User: The target is a secreted protein from an unclassified Streptomyces.

Target sequence: MGASPAQAAGENWKVYSTHFSPKGYDLPLRYGRHDNTAGHTTGFGAYHIDDRNHRLGVISWSDFKDDIDQVLDSPSTKCSKNGTKWECVSKLSSGVSQFGNMKVVYTHSDSGTPDGRPKGIITAFYLHDCGCLK

Starting antibody Fv, numbered sequentially along each chain: VH: EVQLVESGGGLVQPGGSLRLSCAASGFTFILYQMHWVRKAPGKGLEWVARIRPASGTTRYADSVKGRFTISADTSKNTAYLQMNSLRAEDTAVYYCSRLTGRLPDPLDYWGQGTLVTVSS VL: DIQMTQSPSSLSASVGDRVTITCRASQDIFFFLAWYQEKPGKAPKLLIYSASKLQSGVPSRFSGSRSGTDFTLTISSLQPEDFATYYCQQSYSDPYTFGQGTKVEIK

Predicted structure:
């Protein structure tokens, strides 16, 4: 974890990596914002992913980004929309753990972004093969 | 204890081949990337290749693409570097190392290295 | 490819000196920067990861910092065991390139 969230409002919108939705629309993965300690409901991006330990303590960023693209690119991926957010789930071909699926959550909203690109990837995390994580 | 032990180095003529092995122990092999890094005499460290054993995904430095192949056998906890069409500039100590994502992607453990000498 | 330009290529210093080594990335690599120490006949050893975080077991006289694409390794008071070659490496994008190295020699 690099800079303090408070120092870096514009830095929150810096792009780690660029991804594309199943339909090919731009989805940056941004630094984002750390979760607050009370709710874990305000975070997004790479800081949120690490605050929640979604990389399981060991999965490299390069592998995690590849898994995100596998979910977004797979023809078998199941996506649903909830408000402005999309949630896509797919079985991974990698054997990263007993969690054989990944969910990727993203938005196309560009409200409040400084660069005309969307907010993009909000979060991603591994799921059990049964998809049971609630 | 995390251990990485390289083997397979030796003297080989230009155009020849060698296969290096990196036997790993003390950690859950499939969760980590394995890397090869080399150090030629009088030169610095040069990254060579990486593999994600879980998926088989590989990446190579341009200097070795098409000549070297990295692979892994998860049943033996071993990574390999098949080196073909060897050249004098491939002479180096070859290290294997483990990349971990617990703290963005450092190479946190290294083997002792194995010397490859390519000479007529 | 991301070029990592390390400077100086070598330096001479005395025990107790403050030593500063710099590494510049040819593009933004965020905090995906590590520092390694190499001594003759031994494998490289991780010192600093995530640009500024100290690896377990490494003395606190070692520190790292980032300003944009410029990264600095500092040894606050050089000890006899610190005479070695130091390398930076980026792990943001393939290939995971190293800097050219900085040899720190006794004066």
């Amino acid at each position: 974890m690099g800079a303090s969230p408070a120092q870096a409002a514009g830095e929150n919108w810096k792009v780690y990596s660029t991804h594309f939705s199943p339909k090919g629309y731009d989805l940056p993965l941004r630094y984002g914002r750390h979760d607050n300690t009370a709710g874990h409901t305000t975070g997004f991006g790479a800081y949120h992913i690490d605050d929640r330990n979604h990389r399981l303590g060991v999965i490299s960023w390069s592998d995690f980004k590849d898994d995100i693209d596998q979910v977004l690119d797979s023809p078998s991926t199941k996506c649903s929309k909830n408000g402005t957010k999309w949630e896509c789930v797919s079985k991974l071909s990698s054997g990263v753990s007993q969690f054989g699926n990944m969910k990727v959550v993203y938005t196309h909203s560009d409200s409040g972004t400084p660069d005309g690109r969307p907010k993009g990837i909000i979060t991603a995390f591994y799921l059990h093969d049964c998809g049971c994580l609630k | 204890e995390v251990q990485l032990v390289e083997s397979g180095g030796g003297l080989v003529q230009p155009g020849g081949s060698l296969r290096l092995s990196c036997a790993a122990s003390g950690f859950t092999f499939i969760l980590y990337q394995m890397h090869w890094v080399r150090k030629a005499p009088g030169k610095g460290l040069e990254w060579v290749a990486r593999i994600r054993p879980a998926s088989g995904t590989t990446r190579y430095a341009d200097s070795v693409k098409g000549r070297f192949t990295i692979s892994a056998d998860t049943s033996k906890n071993t990574a390999y570097l098949q080196m073909n069409s060897l050249r004098a500039e491939d002479t180096a100590v070859y290290y294997c190392s483990r990349l971990t994502g617990r703290l963005p992607d450092p190479l946190d453990y290294w083997g002792q290295g194995t010397l490859v000498t390519v000479s007529s | 490819d991301i070029q990592m330009t390390q400077s100086p290529s070598s330096l001479s210093a005395s025990v107790g000196d403050r030593v500063t080594i710099t590494c510049r990335a040819s593009q933004d690599i965020f905090f995906f920067l590590a520092w390694y120490q190499e001594k003759p006949g031994k494998a490289p050893k991780l010192l600093i990861y995530s640009a500024s975080k100290l690896q377990s077991g490494v003395p606190s006289r070692f520190s790292g910092s980032r300003s944009g694409t410029d990264f600095t390794l500092t040894i606050s008071s050089l000890q006899p065991e610190d005479f070695a070659t130091y390398y930076c490496q980026q792990s943001y994008s393939d290939p995971y390139t190293f800097g050219q190295g900085t040899k720190v020699e006794i004066k």

Advisor: Every structure and effect on binding described here comes from computation, not experiment.

User: The first step is heavy-chain Y32F and R52Y with light-chain F31M and F32D. Keep it or drop it?

Advisor: Drop it; predicted binding suffers badly, and the starting design stays the incumbent. The swaps remove heavy-chain Arg52's salt bridges to target Asp63 and Asp67, plus light-chain rings lying against target Tyr16. The variant cannot be placed reliably, so its new contacts are unknown.

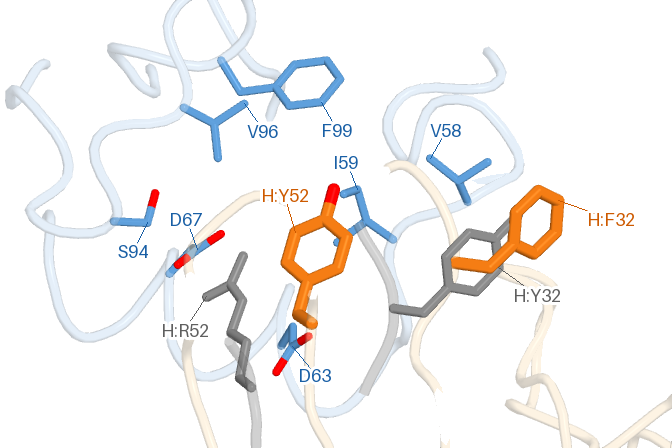
Heavy-chain R52Y and Y32F near target Val58, Asp63 and Asp67, with old side chains gray, new ones orange and target residues blue. The close-ups each come from a single predicted structure, whose polar contacts are dashed; the discussion ignores those that don't recur across predictions.

User: Do heavy-chain R50N and R102Y with light-chain Y92D make a better binder?

Advisor: No, a far poorer one is predicted, with no dependable pose. The original residues touch the target lightly at most, so their contacts don't explain the loss.

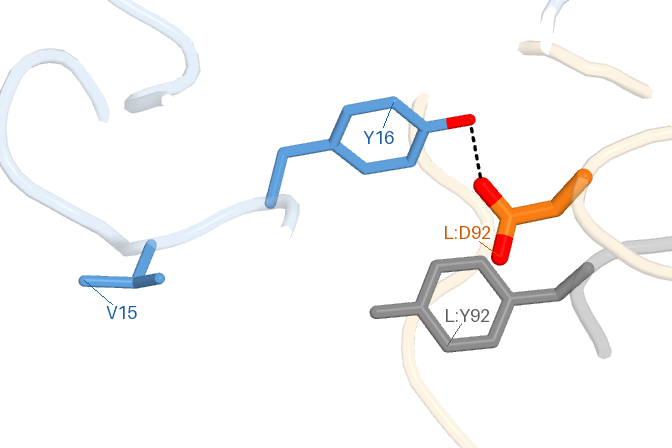
Light-chain Y92D beside target Val15 and Tyr16.

User: What do heavy-chain G101R and D105F do to affinity?

Advisor: They sharply lower predicted affinity and leave the pose uncertain. In the incumbent, heavy-chain Gly101 hydrogen-bonds through its backbone to target Arg55 and Val58, while heavy-chain Asp105 bonds to target Trp61's backbone. Arginine may crowd that close approach, and phenylalanine's ring cannot replace the aspartate's bond.

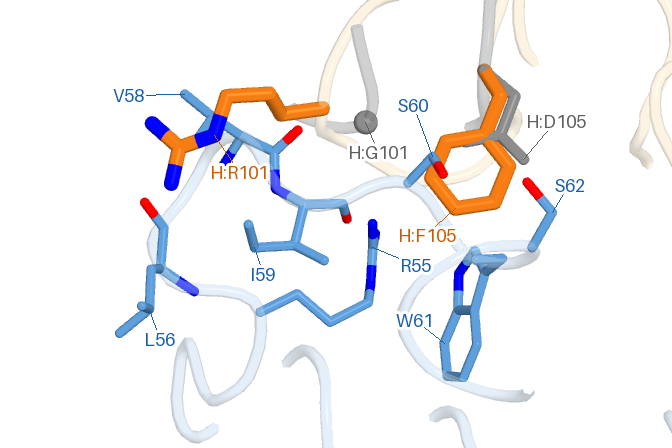
Heavy-chain D105F and G101R laid onto the incumbent's pose, near target Arg55, Val58 and Trp61.

User: Could heavy-chain L31Y and G101N with light-chain S50R give a tighter hold?

Advisor: No, the modelled hold is much looser. Heavy-chain Leu31 and Gly101 both meet target Val58, where larger residues may not fit, though no trustworthy structure shows this.

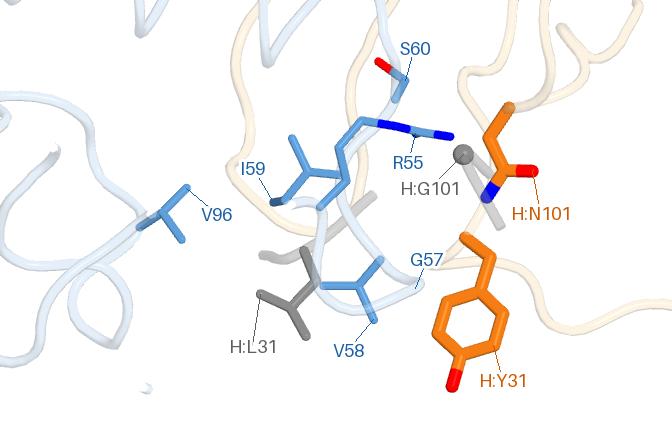
Heavy-chain G101N and L31Y around target Arg55, Val58 and Val96.

User: Would you keep heavy-chain Y32Q and G101D with light-chain D28T?

Advisor: Drop them; computed binding suffers greatly. Heavy-chain Tyr32's ring against target Val58 is gone, and replacing the glycine may again disturb its backbone bonds. The new contacts are unresolved.

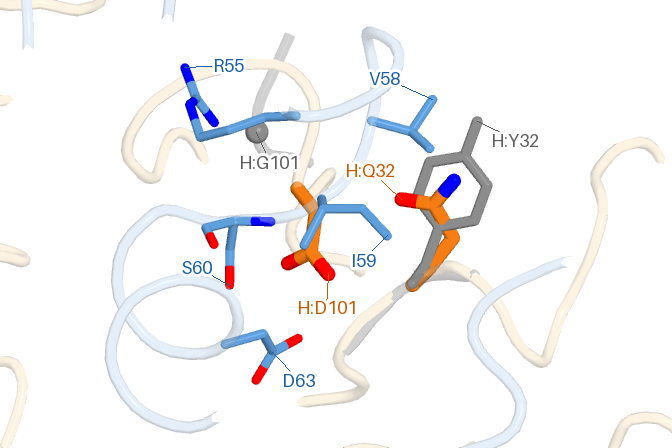
Heavy-chain G101D and Y32Q overlaid on the incumbent's pose, near target Arg55 and Val58.

User: Is the version with heavy-chain A54H and light-chain F31I and Y92M better than the incumbent?

Advisor: No, it is predicted to be poorer, and its placement is unclear. Heavy-chain Ala54 grazes target Ser94, Gly95 and Val96, perhaps leaving little room for histidine. Isoleucine may also cover target Tyr16 and Tyr31 less well than light-chain Phe31 does.

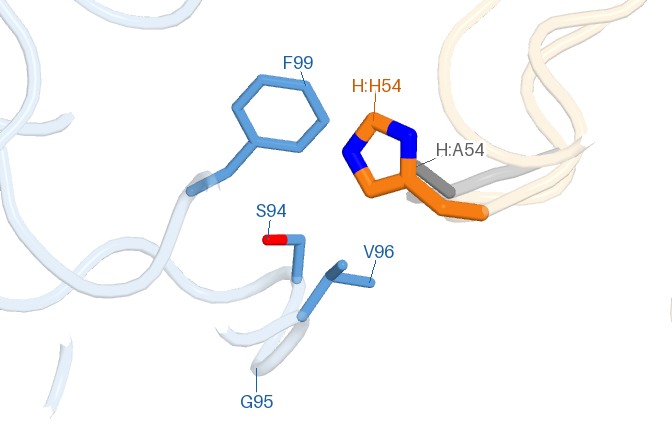
Heavy-chain A54H beside target Ser94, Gly95 and Val96.

User: How do heavy-chain D105M and light-chain D28S affect affinity?

Advisor: Expected affinity falls steeply, with no settled pose. Light-chain Asp28 only brushes target Lys14, so the likelier cause is losing heavy-chain Asp105, whose hydrogen bond to target Trp61 methionine would mimic poorly.

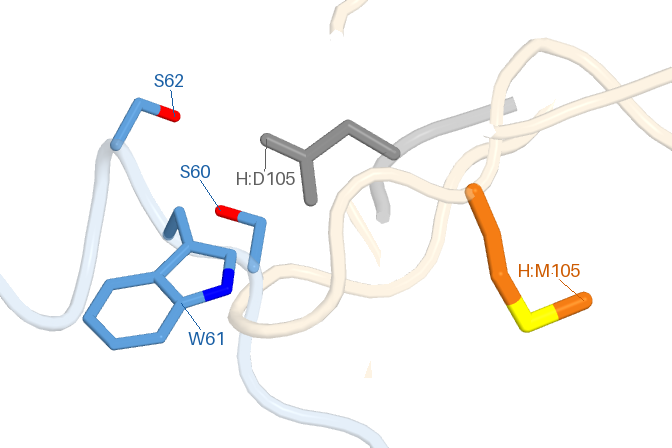
Heavy-chain D105M laid onto the incumbent's pose, near target Ser60, Trp61 and Ser62.

User: Could heavy-chain G101Y and D105L with light-chain F32M tighten the hold?

Advisor: No, it is predicted to loosen greatly. Both hydrogen-bonding heavy-chain positions change, and light-chain Phe32's ring leaves target Tyr16 and Trp61. Any of these could matter; the replacements cannot be located confidently.

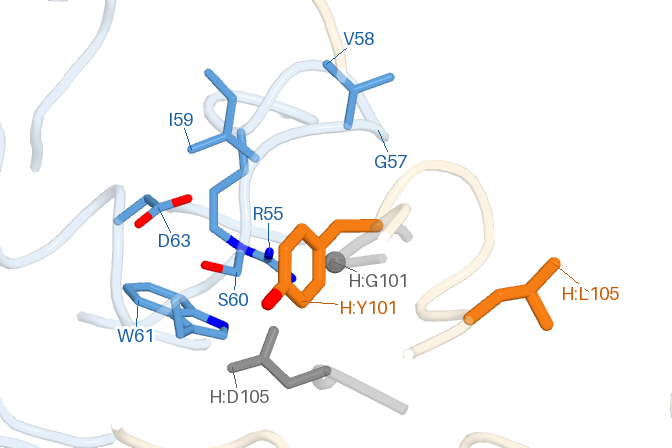
Heavy-chain G101Y and D105L near target Arg55, Val58 and Trp61.

User: Keep or drop heavy-chain Q33R and L99T with light-chain F30L and F31S?

Advisor: Drop them; modelled binding suffers severely, without a clear pose. Heavy-chain Gln33 hydrogen-bonds to target Ser60, Ser62 and Asp63, heavy-chain Leu99 rests on that same Ser60, and both light-chain phenylalanines meet target Tyr16 and Tyr31. This step probably disrupts the polar and aromatic patches together.

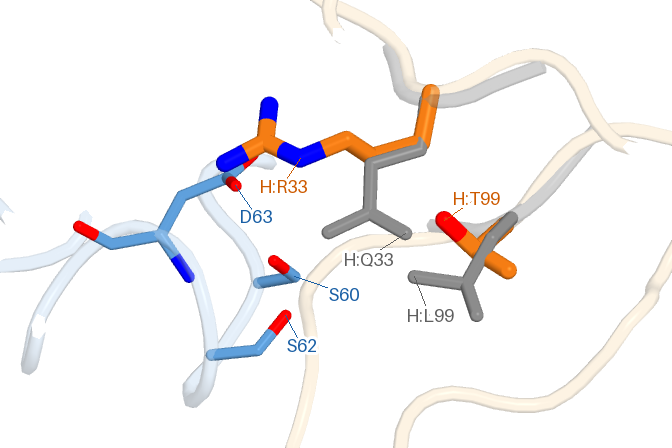
Heavy-chain Q33R and L99T overlaid on the incumbent's pose, near target Ser60, Ser62 and Asp63.

User: Do heavy-chain I30W and G101V with light-chain S52Y and Y92L make a better binder?

Advisor: No, the prediction is a poorer binder of uncertain orientation. Of the replaced residues, only heavy-chain Gly101 engages the target firmly, so branched valine hindering its backbone bonds is a plausible cause.

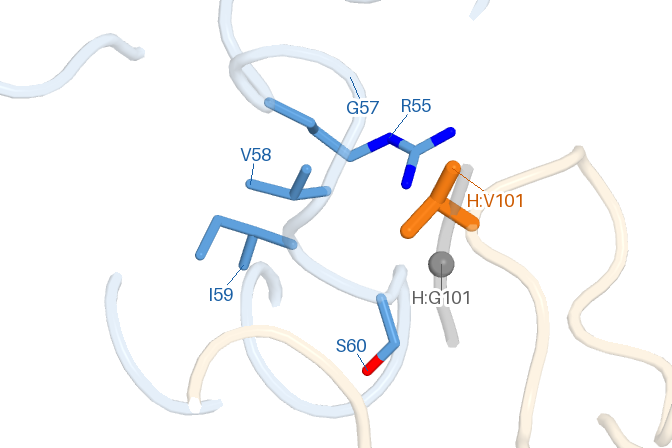
Heavy-chain G101V near target Arg55, Gly57 and Val58.

User: What do heavy-chain P104G and light-chain Y92F do to affinity?

Advisor: They raise predicted affinity greatly, making this the incumbent. Light-chain Tyr92 only skims target Tyr16 and Lys65, whereas phenylalanine, lacking the hydroxyl, settles against that tyrosine. Heavy-chain position 104 has no lasting contact before or after, though glycine may let the loop relax. Elsewhere, heavy-chain Leu31 gains target Phe99, and light-chain Phe30 loses target Val15. Neither swap can be credited alone.

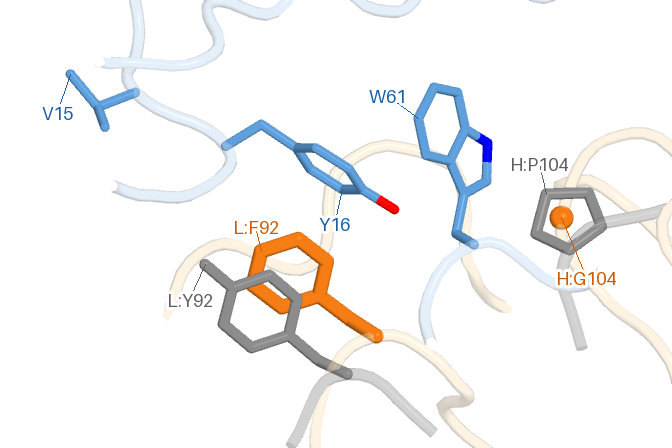
Light-chain Y92F and heavy-chain P104G with target Val15, Tyr16 and Trp61.

User: Could heavy-chain L31M, L99Y and T100M with light-chain Y96W tighten the hold?

Advisor: No, the computed hold is far looser, and the pose is doubtful. Heavy-chain Leu31 fits against hydrophobic target Val58, Val96 and Phe99. Heavy-chain Leu99 meets target Ser60 and light-chain Tyr96 hydrogen-bonds to target Ser62, where bulkier replacements may clash.

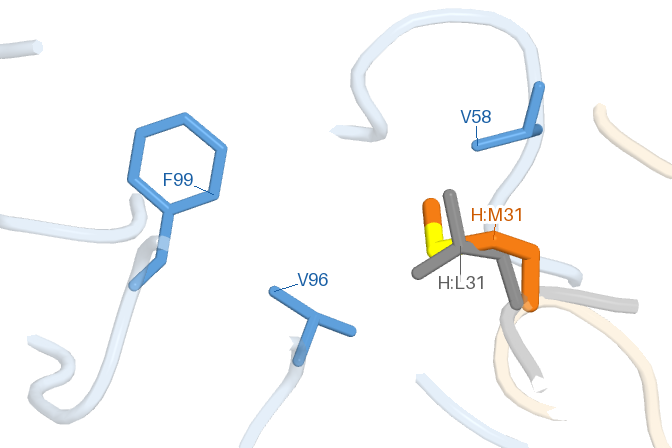
Heavy-chain L31M beside target Val58, Val96 and Phe99.

User: Would you keep heavy-chain Y32R and Q33T?

Advisor: Drop this variant; predicted binding suffers heavily. It may lose the tyrosine's packing on target Val58 and the glutamine's bonds to target Ser60, Ser62 and Asp63, but no reliable pose shows what replaces them.

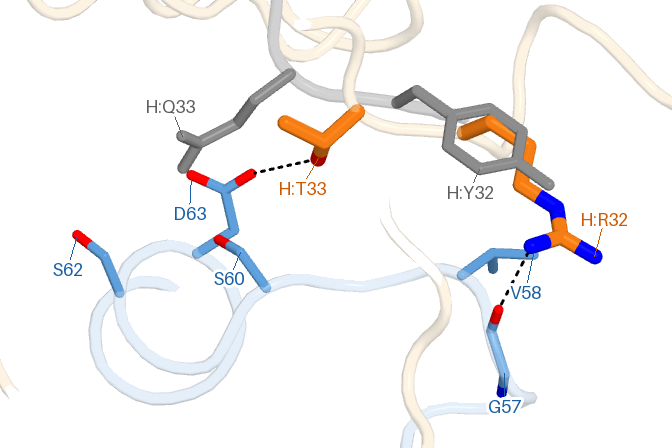
Heavy-chain Q33T and Y32R near target Val58, Ser60 and Asp63.

User: Is the version with heavy-chain Q33T, M34I and R102Y plus light-chain I29V better?

Advisor: Yes, it is the better predicted binder and becomes the incumbent. Heavy-chain Thr33 gives up glutamine's bonds and just grazes target Asp63. Heavy-chain Tyr102 brushes target Arg55 and Gly57, like the arginine it replaces, and the other swapped positions make no stable contact.

Heavy-chain Arg50 gains a salt bridge to target Asp63, perhaps because threonine leaves room, and heavy-chain Ala54 engages target Gly95 and Phe99. These gains may outweigh losing heavy-chain Gly101's bond to target Val58 and heavy-chain Asp105's packing on target Trp61.

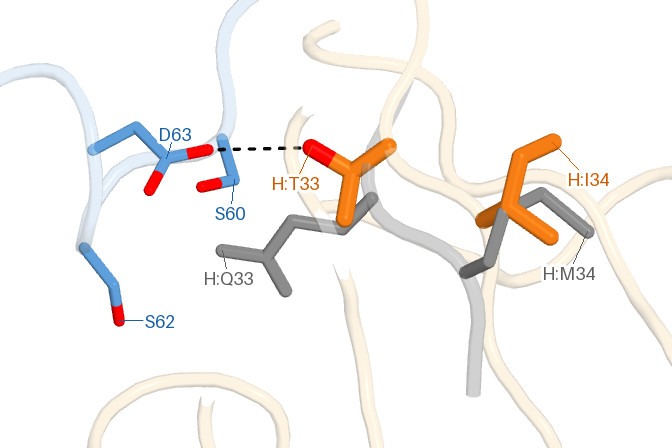
Heavy-chain Q33T and M34I with target Ser60, Ser62 and Asp63.

User: What do heavy-chain Y32R and P106Y with light-chain P95L do to affinity?

Advisor: They raise modelled affinity, giving a new incumbent. Heavy-chain Arg32 lies against target Val58 as the tyrosine does, and neither proline position has persistent contact before or after. Heavy-chain Arg50 and Arg52 gain hydrogen bonds to target Ser62 and Ser94 respectively, and heavy-chain Tyr102 meets target Asn53. Heavy-chain Ala54's recent contacts disappear, as does heavy-chain Thr100's bond to target Gly57.

Heavy-chain Y32R and Q33T, costly together earlier, now coexist, suggesting that their effect depends on the surrounding residues.

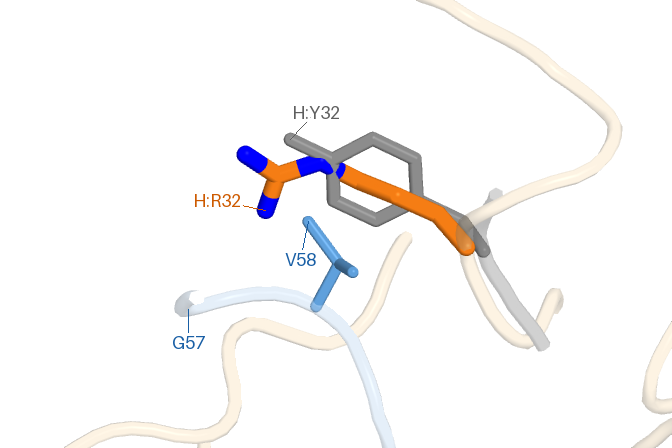
Heavy-chain Y32R beside target Gly57 and Val58.

User: Could heavy-chain R52T and G104D with light-chain F30Y and F32V give a tighter hold?

Advisor: No, a much looser one is predicted, with no credible placement. Threonine cannot reproduce heavy-chain Arg52's salt bridges. Heavy-chain Gly104's backbone now bonds to target Asp50 and Arg55, and the former might repel an aspartate. Valine also offers target Tyr16 and Trp61 less surface than light-chain Phe32.

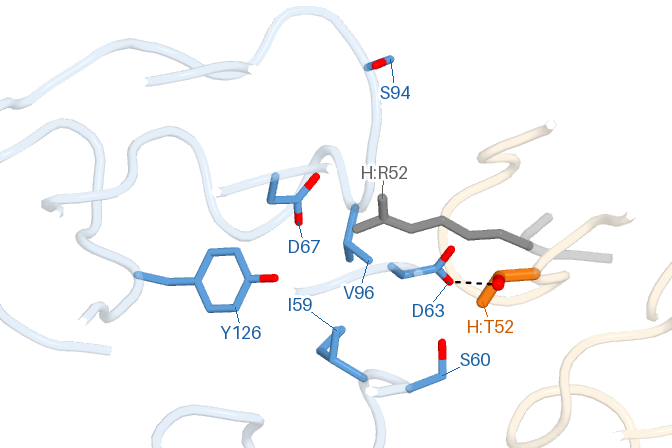
Heavy-chain R52T near target Asp63, Asp67 and Ser94.

User: Which design is best overall?

Advisor: The incumbent, predicted to bind far better than the start. It carries heavy-chain Y32R, Q33T, M34I, R102Y, P104G and P106Y, with light-chain I29V, Y92F and P95L.

Its sequence: VH: EVQLVESGGGLVQPGGSLRLSCAASGFTFILRTIHWVRKAPGKGLEWVARIRPASGTTRYADSVKGRFTISADTSKNTAYLQMNSLRAEDTAVYYCSRLTGYLGDYLDYWGQGTLVTVSS VL: DIQMTQSPSSLSASVGDRVTITCRASQDVFFFLAWYQEKPGKAPKLLIYSASKLQSGVPSRFSGSRSGTDFTLTISSLQPEDFATYYCQQSFSDLYTFGQGTKVEIK

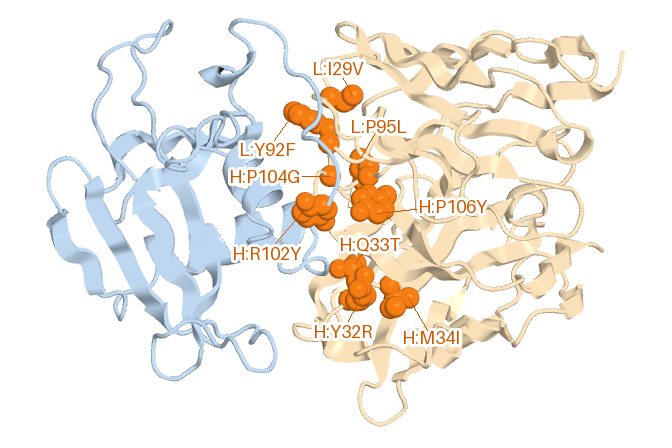
The whole final complex, with the target pale blue, the binder pale orange and side chains differing from the start as orange spheres.

User: What does this target want from a binder?

Advisor: The predictions favor positive charge facing target Asp63, Asp66 and Asp67, supplied by heavy-chain Arg50, Arg52 and Arg59. They favor hydrophobic heavy-chain Leu31 against target Val58 and Val96, and light-chain phenylalanines at 30, 31, 32 and 92 across target Tyr16, Tyr31, Tyr47 and Trp61. Heavy-chain Gly101 and Gly104 bring their backbones close enough to hydrogen-bond, while heavy-chain Asp105 pairs with target Arg55 and bonds to target Trp61's backbone.

They disfavor side chains at heavy-chain 101, hydrophobic replacements for heavy-chain Asp105, and removing heavy-chain Arg52 or those light-chain rings. Every step combines swaps, so these single-position preferences remain inferences.